# Mutating an antibody Fv against 4a-hydroxytetrahydrobiopterin dehydratase

The target was 4a-hydroxytetrahydrobiopterin dehydratase from Spirochaetota: MKENNLSTKTCKPCEGTEKPLGKIEVTNFFNSLEGWVLTNEETLLYREYKMKNFMEAIDFINMIAKIAEEQGHHPDLHLINYKFLKIELSTHTIGGLSQNDFIMAAKINEIL

The starting Fv, numbered sequentially along each chain: VH: QVQLQQSGPDVVRPGVSVKISCKGSGYTFTDYLMHWVKQSHAKSLEWIGVIDTDDGKTKYNQKFKGKAAITVDKSSSTAYLELARLTSEDSAIYYCASRKRFSAMQYWGQGTSVTVSS VL: DIVLTQSPATLSVTPGDSVSLSCRASQTILFLVHWYQQKSHESPRLLIKYADIRESGIPSRFSGSGSGTDFTLSINSVETEDFGMYFCQQSYGKPWTFGAGTKLELK

All structures and binding effects described here were predicted by computation, and none was measured.

## 1. Heavy-chain R101P

Heavy-chain R101P, in CDR-H3, greatly reduced predicted binding. The arginine had rested against target E56 and formed a salt bridge with it, whereas the proline design could not be placed reliably. Proline removes the charge and restricts the backbone, and either could have mattered.

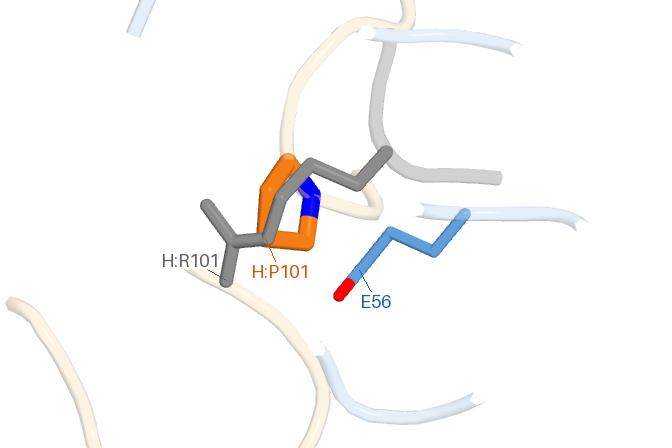
Heavy-chain R101P near target E56, with the old side chain gray, the new one orange and target residues blue. Dashes in these pictures mark polar contacts in a single prediction; some don't hold up in repeat predictions, and the text doesn't count them.

## 2. Heavy-chain D52W

Predicted binding was sharply reduced by heavy-chain D52W in CDR-H2. The aspartate had paired with target K52, and no dependable binding orientation emerged with tryptophan. A bulky neutral ring probably suited that lysine less well than a small acid.

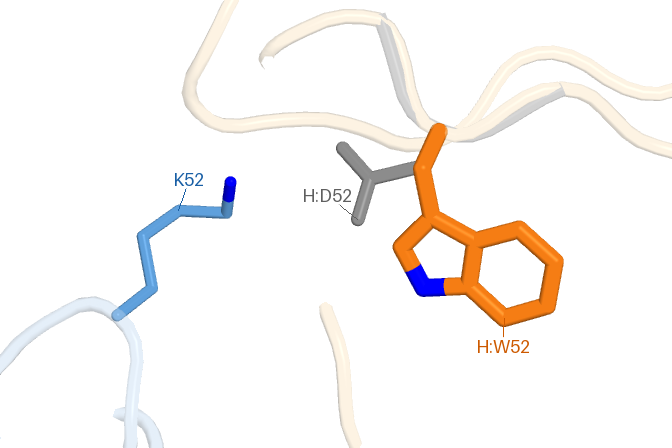
Heavy-chain D52W near target K52, with the variant overlaid on the earlier design's pose.

## 3. Heavy-chain D31I and F102R

Together, heavy-chain D31I in CDR-H1 and F102R in CDR-H3 greatly reduced predicted binding. The aspartate had only grazed target K52 and N53, but the phenylalanine had nestled among target M51, E56, D59, F60, M63, I111 and L112. The new complex was too uncertain to read. Putting a charge into that largely hydrophobic patch seemed the likelier cause, although the mutations were not separated.

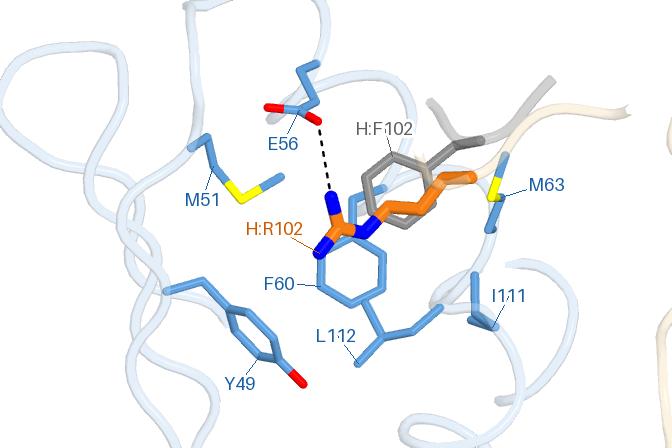
Heavy-chain F102R with target Y49, M51, E56, F60, M63, I111 and L112.

## 4. Light-chain L30M

Light-chain L30M, in CDR-L1, improved predicted binding. Leucine had lain against target K107 alone, while methionine also reached I67 and E110, perhaps because it is longer and unbranched. Light-chain L32 picked up target E110 too. This became the working design.

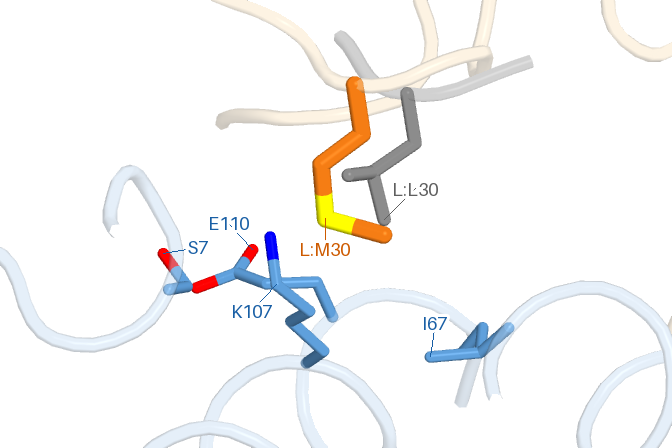
Light-chain L30M with target S7, I67, K107 and E110.

## 5. Light-chain I53M

With light-chain I53M in CDR-L2, predicted binding was essentially unchanged. Methionine settled against target M63, which isoleucine had only brushed, but the closer contact brought no evident benefit and the mutation was not kept.

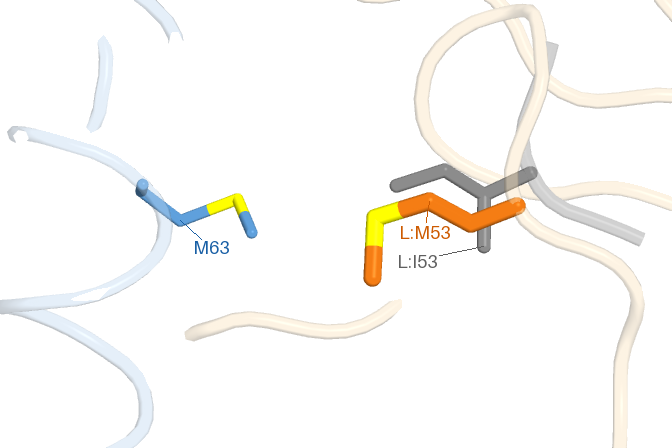
Light-chain I53M beside target M63.

## 6. Light-chain M30F

Light-chain M30F reduced predicted binding substantially. Phenylalanine retained the contact with target K107 but lost I67 and E110. The rigid ring apparently could not follow the surface as methionine had.

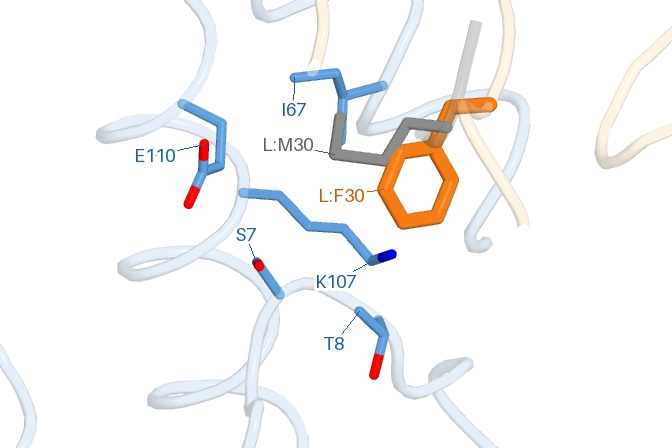
Light-chain M30F with target S7, T8, I67, K107 and E110.

## 7. Heavy-chain D54Y

Predicted binding was reduced with heavy-chain D54Y in CDR-H2. The salt bridge to target K52 gave way to a glancing contact, and light-chain M30 lost touch with target I67. As at heavy-chain position 52, an aromatic ring seemed a poor substitute for an acid facing this lysine.

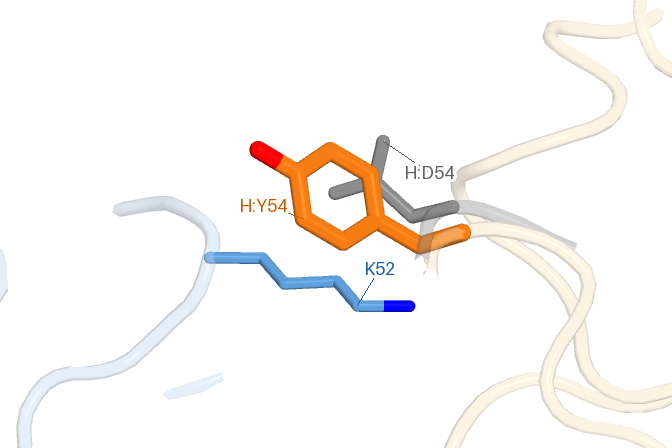
Heavy-chain D54Y beside target K52.

## 8. Heavy-chain D31Q

Heavy-chain D31Q left predicted binding about unchanged. In the working design, the aspartate leaned on target K52; glutamine merely skimmed N53. Target K52 lost its hydrogen bond to the heavy-chain T30 backbone but regained a salt bridge to heavy-chain D52, possibly an even trade. The aspartate stayed.

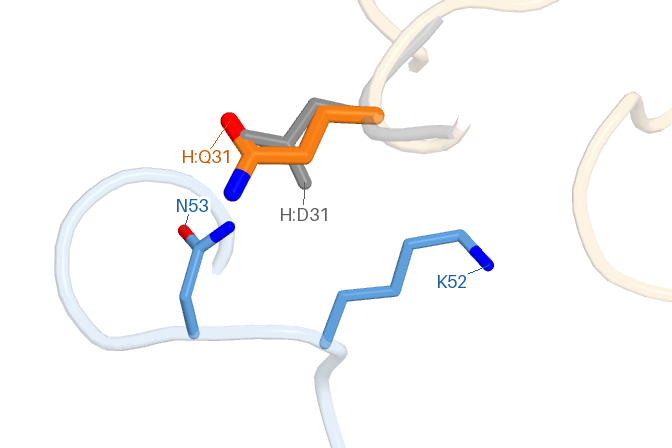
Heavy-chain D31Q near target K52 and N53.

## 9. Heavy-chain T30E and light-chain Y92A

Combining heavy-chain T30E in CDR-H1 with light-chain Y92A in CDR-L3 greatly reduced predicted binding. The threonine's backbone had hydrogen-bonded to target K52, while glutamate found no lasting partner. The tyrosine had covered target S7 and E110 and hydrogen-bonded to S7; alanine hardly reached either.

Light-chain F31, L32 and D52 also lost target E70, E110 and K66, respectively. New contacts, a salt bridge from heavy-chain D31 to target K52 and packing of heavy-chain F102 against target M63, did not compensate. Neither mutation could be blamed alone.

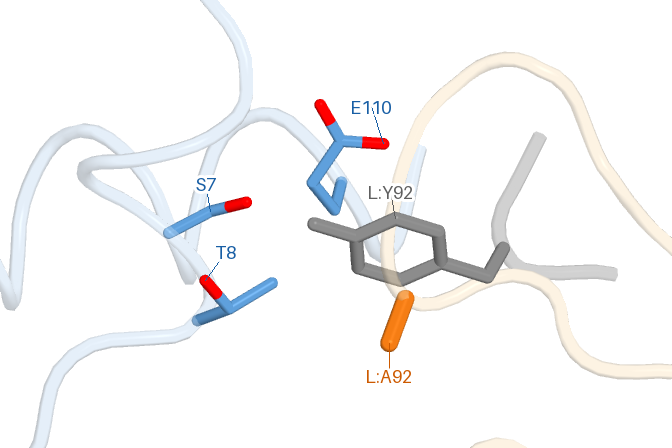
Light-chain Y92A with target S7, T8 and E110.

## 10. Light-chain F31W

The CDR-L1 mutation light-chain F31W reduced predicted binding. Tryptophan kept phenylalanine's contacts with target K66, I67 and E70, adding M63 and a hydrogen bond to E70, while light-chain L32 lost target E110. The larger ring may have displaced its neighbor, but the contacts did not clearly explain the result.

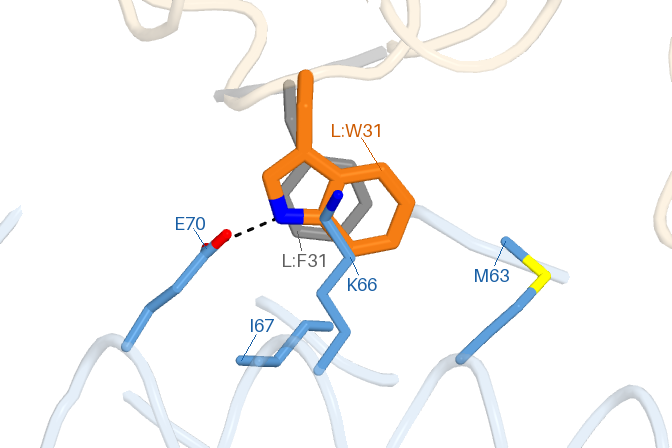
Light-chain F31W with target M63, K66, I67 and E70.

## 11. Light-chain T28V

Predicted binding was improved by light-chain T28V in CDR-L1. Both side chains sat against target T8, and light-chain L32 lost target I111, so no new contact accounted for the gain. Exchanging a hydroxyl for a methyl may have made the side chain easier to bury. The mutation joined light-chain L30M in the working design.

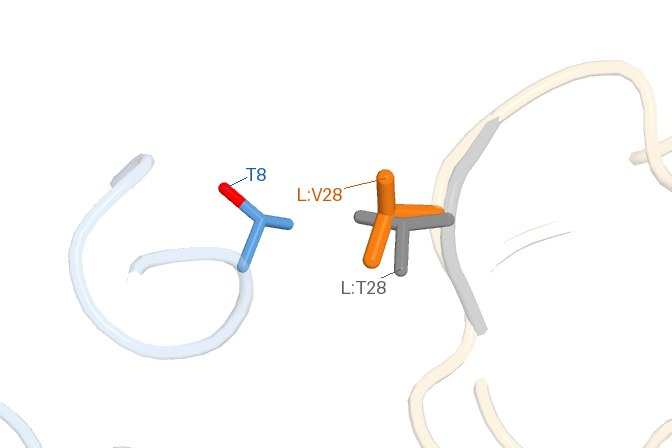
Light-chain T28V beside target T8.

## 12. Light-chain Y92H

With light-chain Y92H, predicted binding was greatly reduced. Histidine still lay against target E110 but lacked the hydrogen bond to S7, and light-chain L32 regaining target I111 did not offset the loss. Tyrosine's reach and hydroxyl both plausibly mattered.

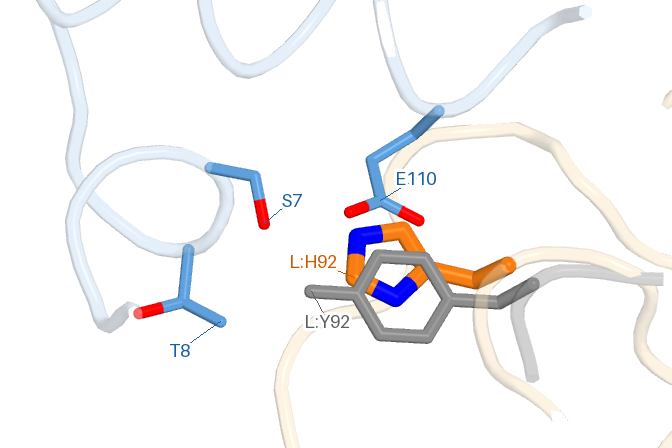
Light-chain Y92H with target S7, T8 and E110.

## 13. Heavy-chain F102Y and light-chain P95S

Heavy-chain F102Y, paired with light-chain P95S in CDR-L3, improved predicted binding. Tyrosine preserved the contacts with target M51, E56, D59, F60, I111 and L112, and its backbone now hydrogen-bonded to that of L112. Heavy-chain R99 also bonded to the target L112 backbone, and light-chain F31 reached target I111, while heavy-chain R101 stopped packing against target E56.

Neither proline nor serine at light-chain position 95 touched the target consistently. That pointed toward the tyrosine, though an indirect effect of serine remained possible. Both mutations entered the working design.

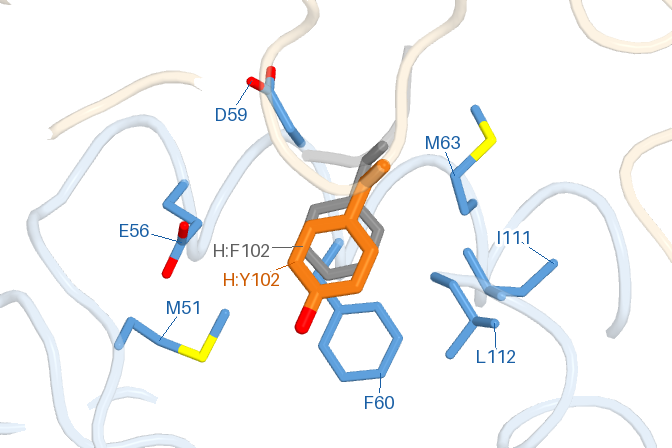
Heavy-chain F102Y with target M51, E56, D59, F60, M63, I111 and L112.

## 14. Heavy-chain Y102L

Heavy-chain Y102L reduced predicted binding. Leucine lost target M51 and I111, and target L112 lost its hydrogen bonds to this position and heavy-chain R99. Light-chain S67 also lost a hydrogen bond to target E70. Gains elsewhere, including a salt bridge from heavy-chain R101 to target E56, fell short, suggesting that the patch favored a broad aromatic ring.

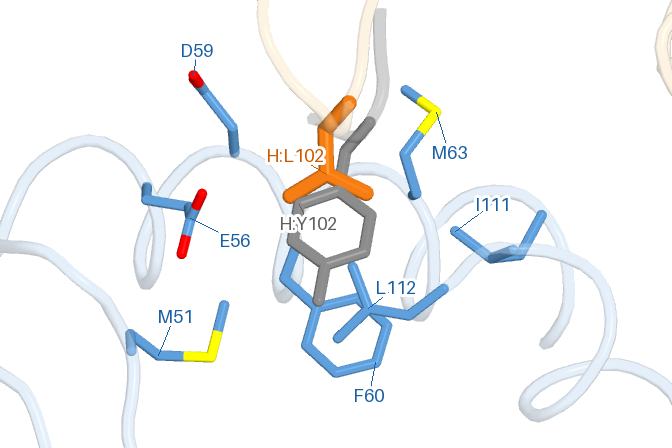
Heavy-chain Y102L with target M51, E56, D59, F60, M63, I111 and L112.

## 15. Light-chain Y50W

Predicted binding was reduced by light-chain Y50W in CDR-L2. Tryptophan kept target M63 and added K66, but heavy-chain R99 and Y102 lost their hydrogen bonds to target L112, and light-chain F31 left target I111. Despite new heavy-chain packing against target K52 and E56, the extra bulk seemed to have shifted the interface unfavorably.

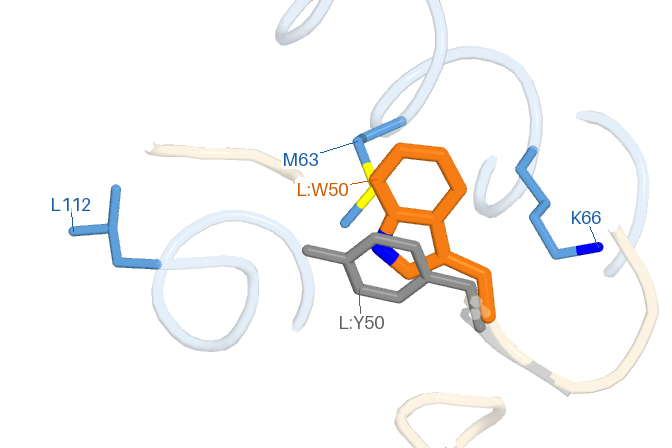
Light-chain Y50W with target M63, K66 and L112.

## 16. Light-chain M30R

Light-chain M30R sharply reduced predicted binding. Where methionine had fitted against target I67, K107 and E110, arginine placed a positive charge close to K107, probably causing repulsion. Losses spread to light-chain V28 on target T8, light-chain F31 on target I111 and heavy-chain R99 on target L112.

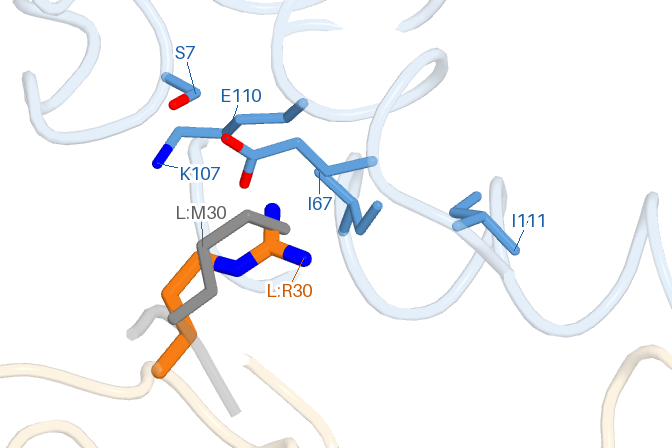
Light-chain M30R with target S7, I67, K107, E110 and I111.

## 17. Heavy-chain D31H

Predicted binding was effectively unchanged by heavy-chain D31H. Histidine rested on target K52, whereas the aspartate had by now only marginal contact with target K52 and N53. Like glutamine earlier, it suggested a tolerant position at the rim, and it was not carried forward.

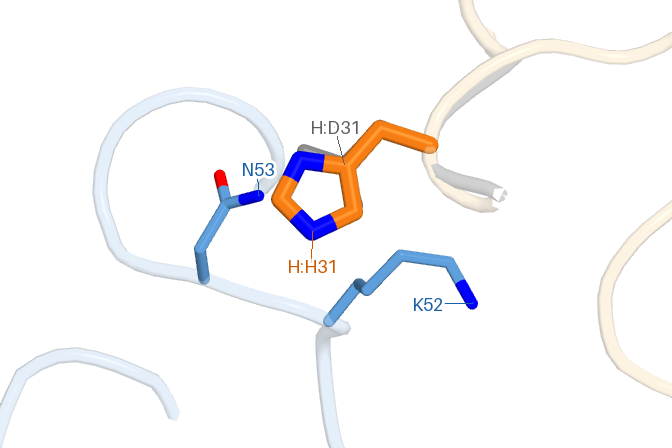
Heavy-chain D31H near target K52 and N53.

## 18. Light-chain D52K

The charge reversal light-chain D52K, in CDR-L2, reduced predicted binding. The aspartate had formed a salt bridge with target K66, which the new lysine scarcely touched. Target E70 gained packing from light-chain F31 but lost its hydrogen bond to light-chain S67. The broken charge pair was the simplest explanation.

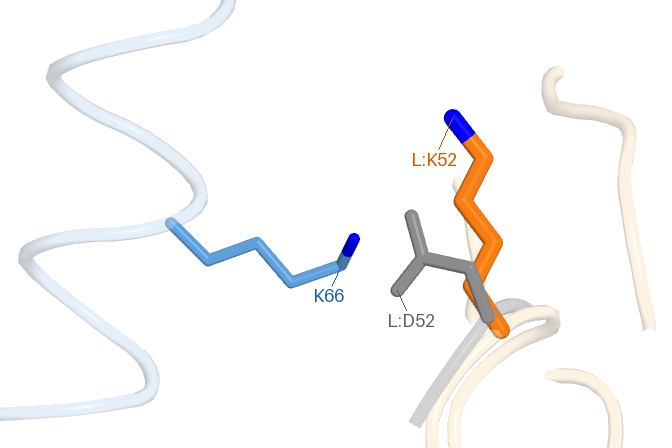
Light-chain D52K beside target K66.

## The final design

The best was design 13, carrying heavy-chain F102Y and light-chain T28V, L30M and P95S: VH: QVQLQQSGPDVVRPGVSVKISCKGSGYTFTDYLMHWVKQSHAKSLEWIGVIDTDDGKTKYNQKFKGKAAITVDKSSSTAYLELARLTSEDSAIYYCASRKRYSAMQYWGQGTSVTVSS VL: DIVLTQSPATLSVTPGDSVSLSCRASQVIMFLVHWYQQKSHESPRLLIKYADIRESGIPSRFSGSGSGTDFTLSINSVETEDFGMYFCQQSYGKSWTFGAGTKLELK

Its predicted binding was greatly improved over the start, and its interface was modelled with confidence.

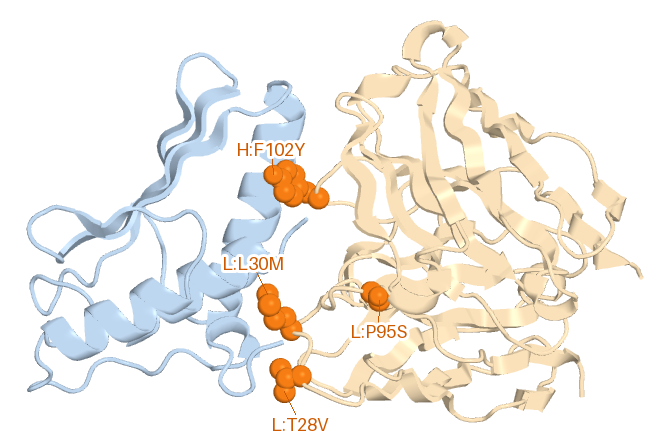
The final complex, with the target pale blue, the binder pale orange and side chains differing from the start as orange spheres.

## What this target wanted from a binder

The predictions favored an aromatic ring at heavy-chain position 102, set among target M51, F60, I111 and L112, with hydrogen bonds to the L112 backbone. They also favored light-chain tyrosine at 92 for target S7 and E110, flexible methionine at light-chain 30 for target I67, K107 and E110, and small, nonpolar valine at light-chain 28 for target T8.

Acids were preferred opposite two lysines: heavy-chain D52 and D54 for target K52, and light-chain D52 for target K66. Heavy-chain position 31 tolerated glutamine and histidine.

The predictions argued against proline at heavy-chain 101, phenylalanine or arginine at light-chain 30, and enlarging light-chain F31 or Y50 to tryptophan, which added local contacts while costing others elsewhere.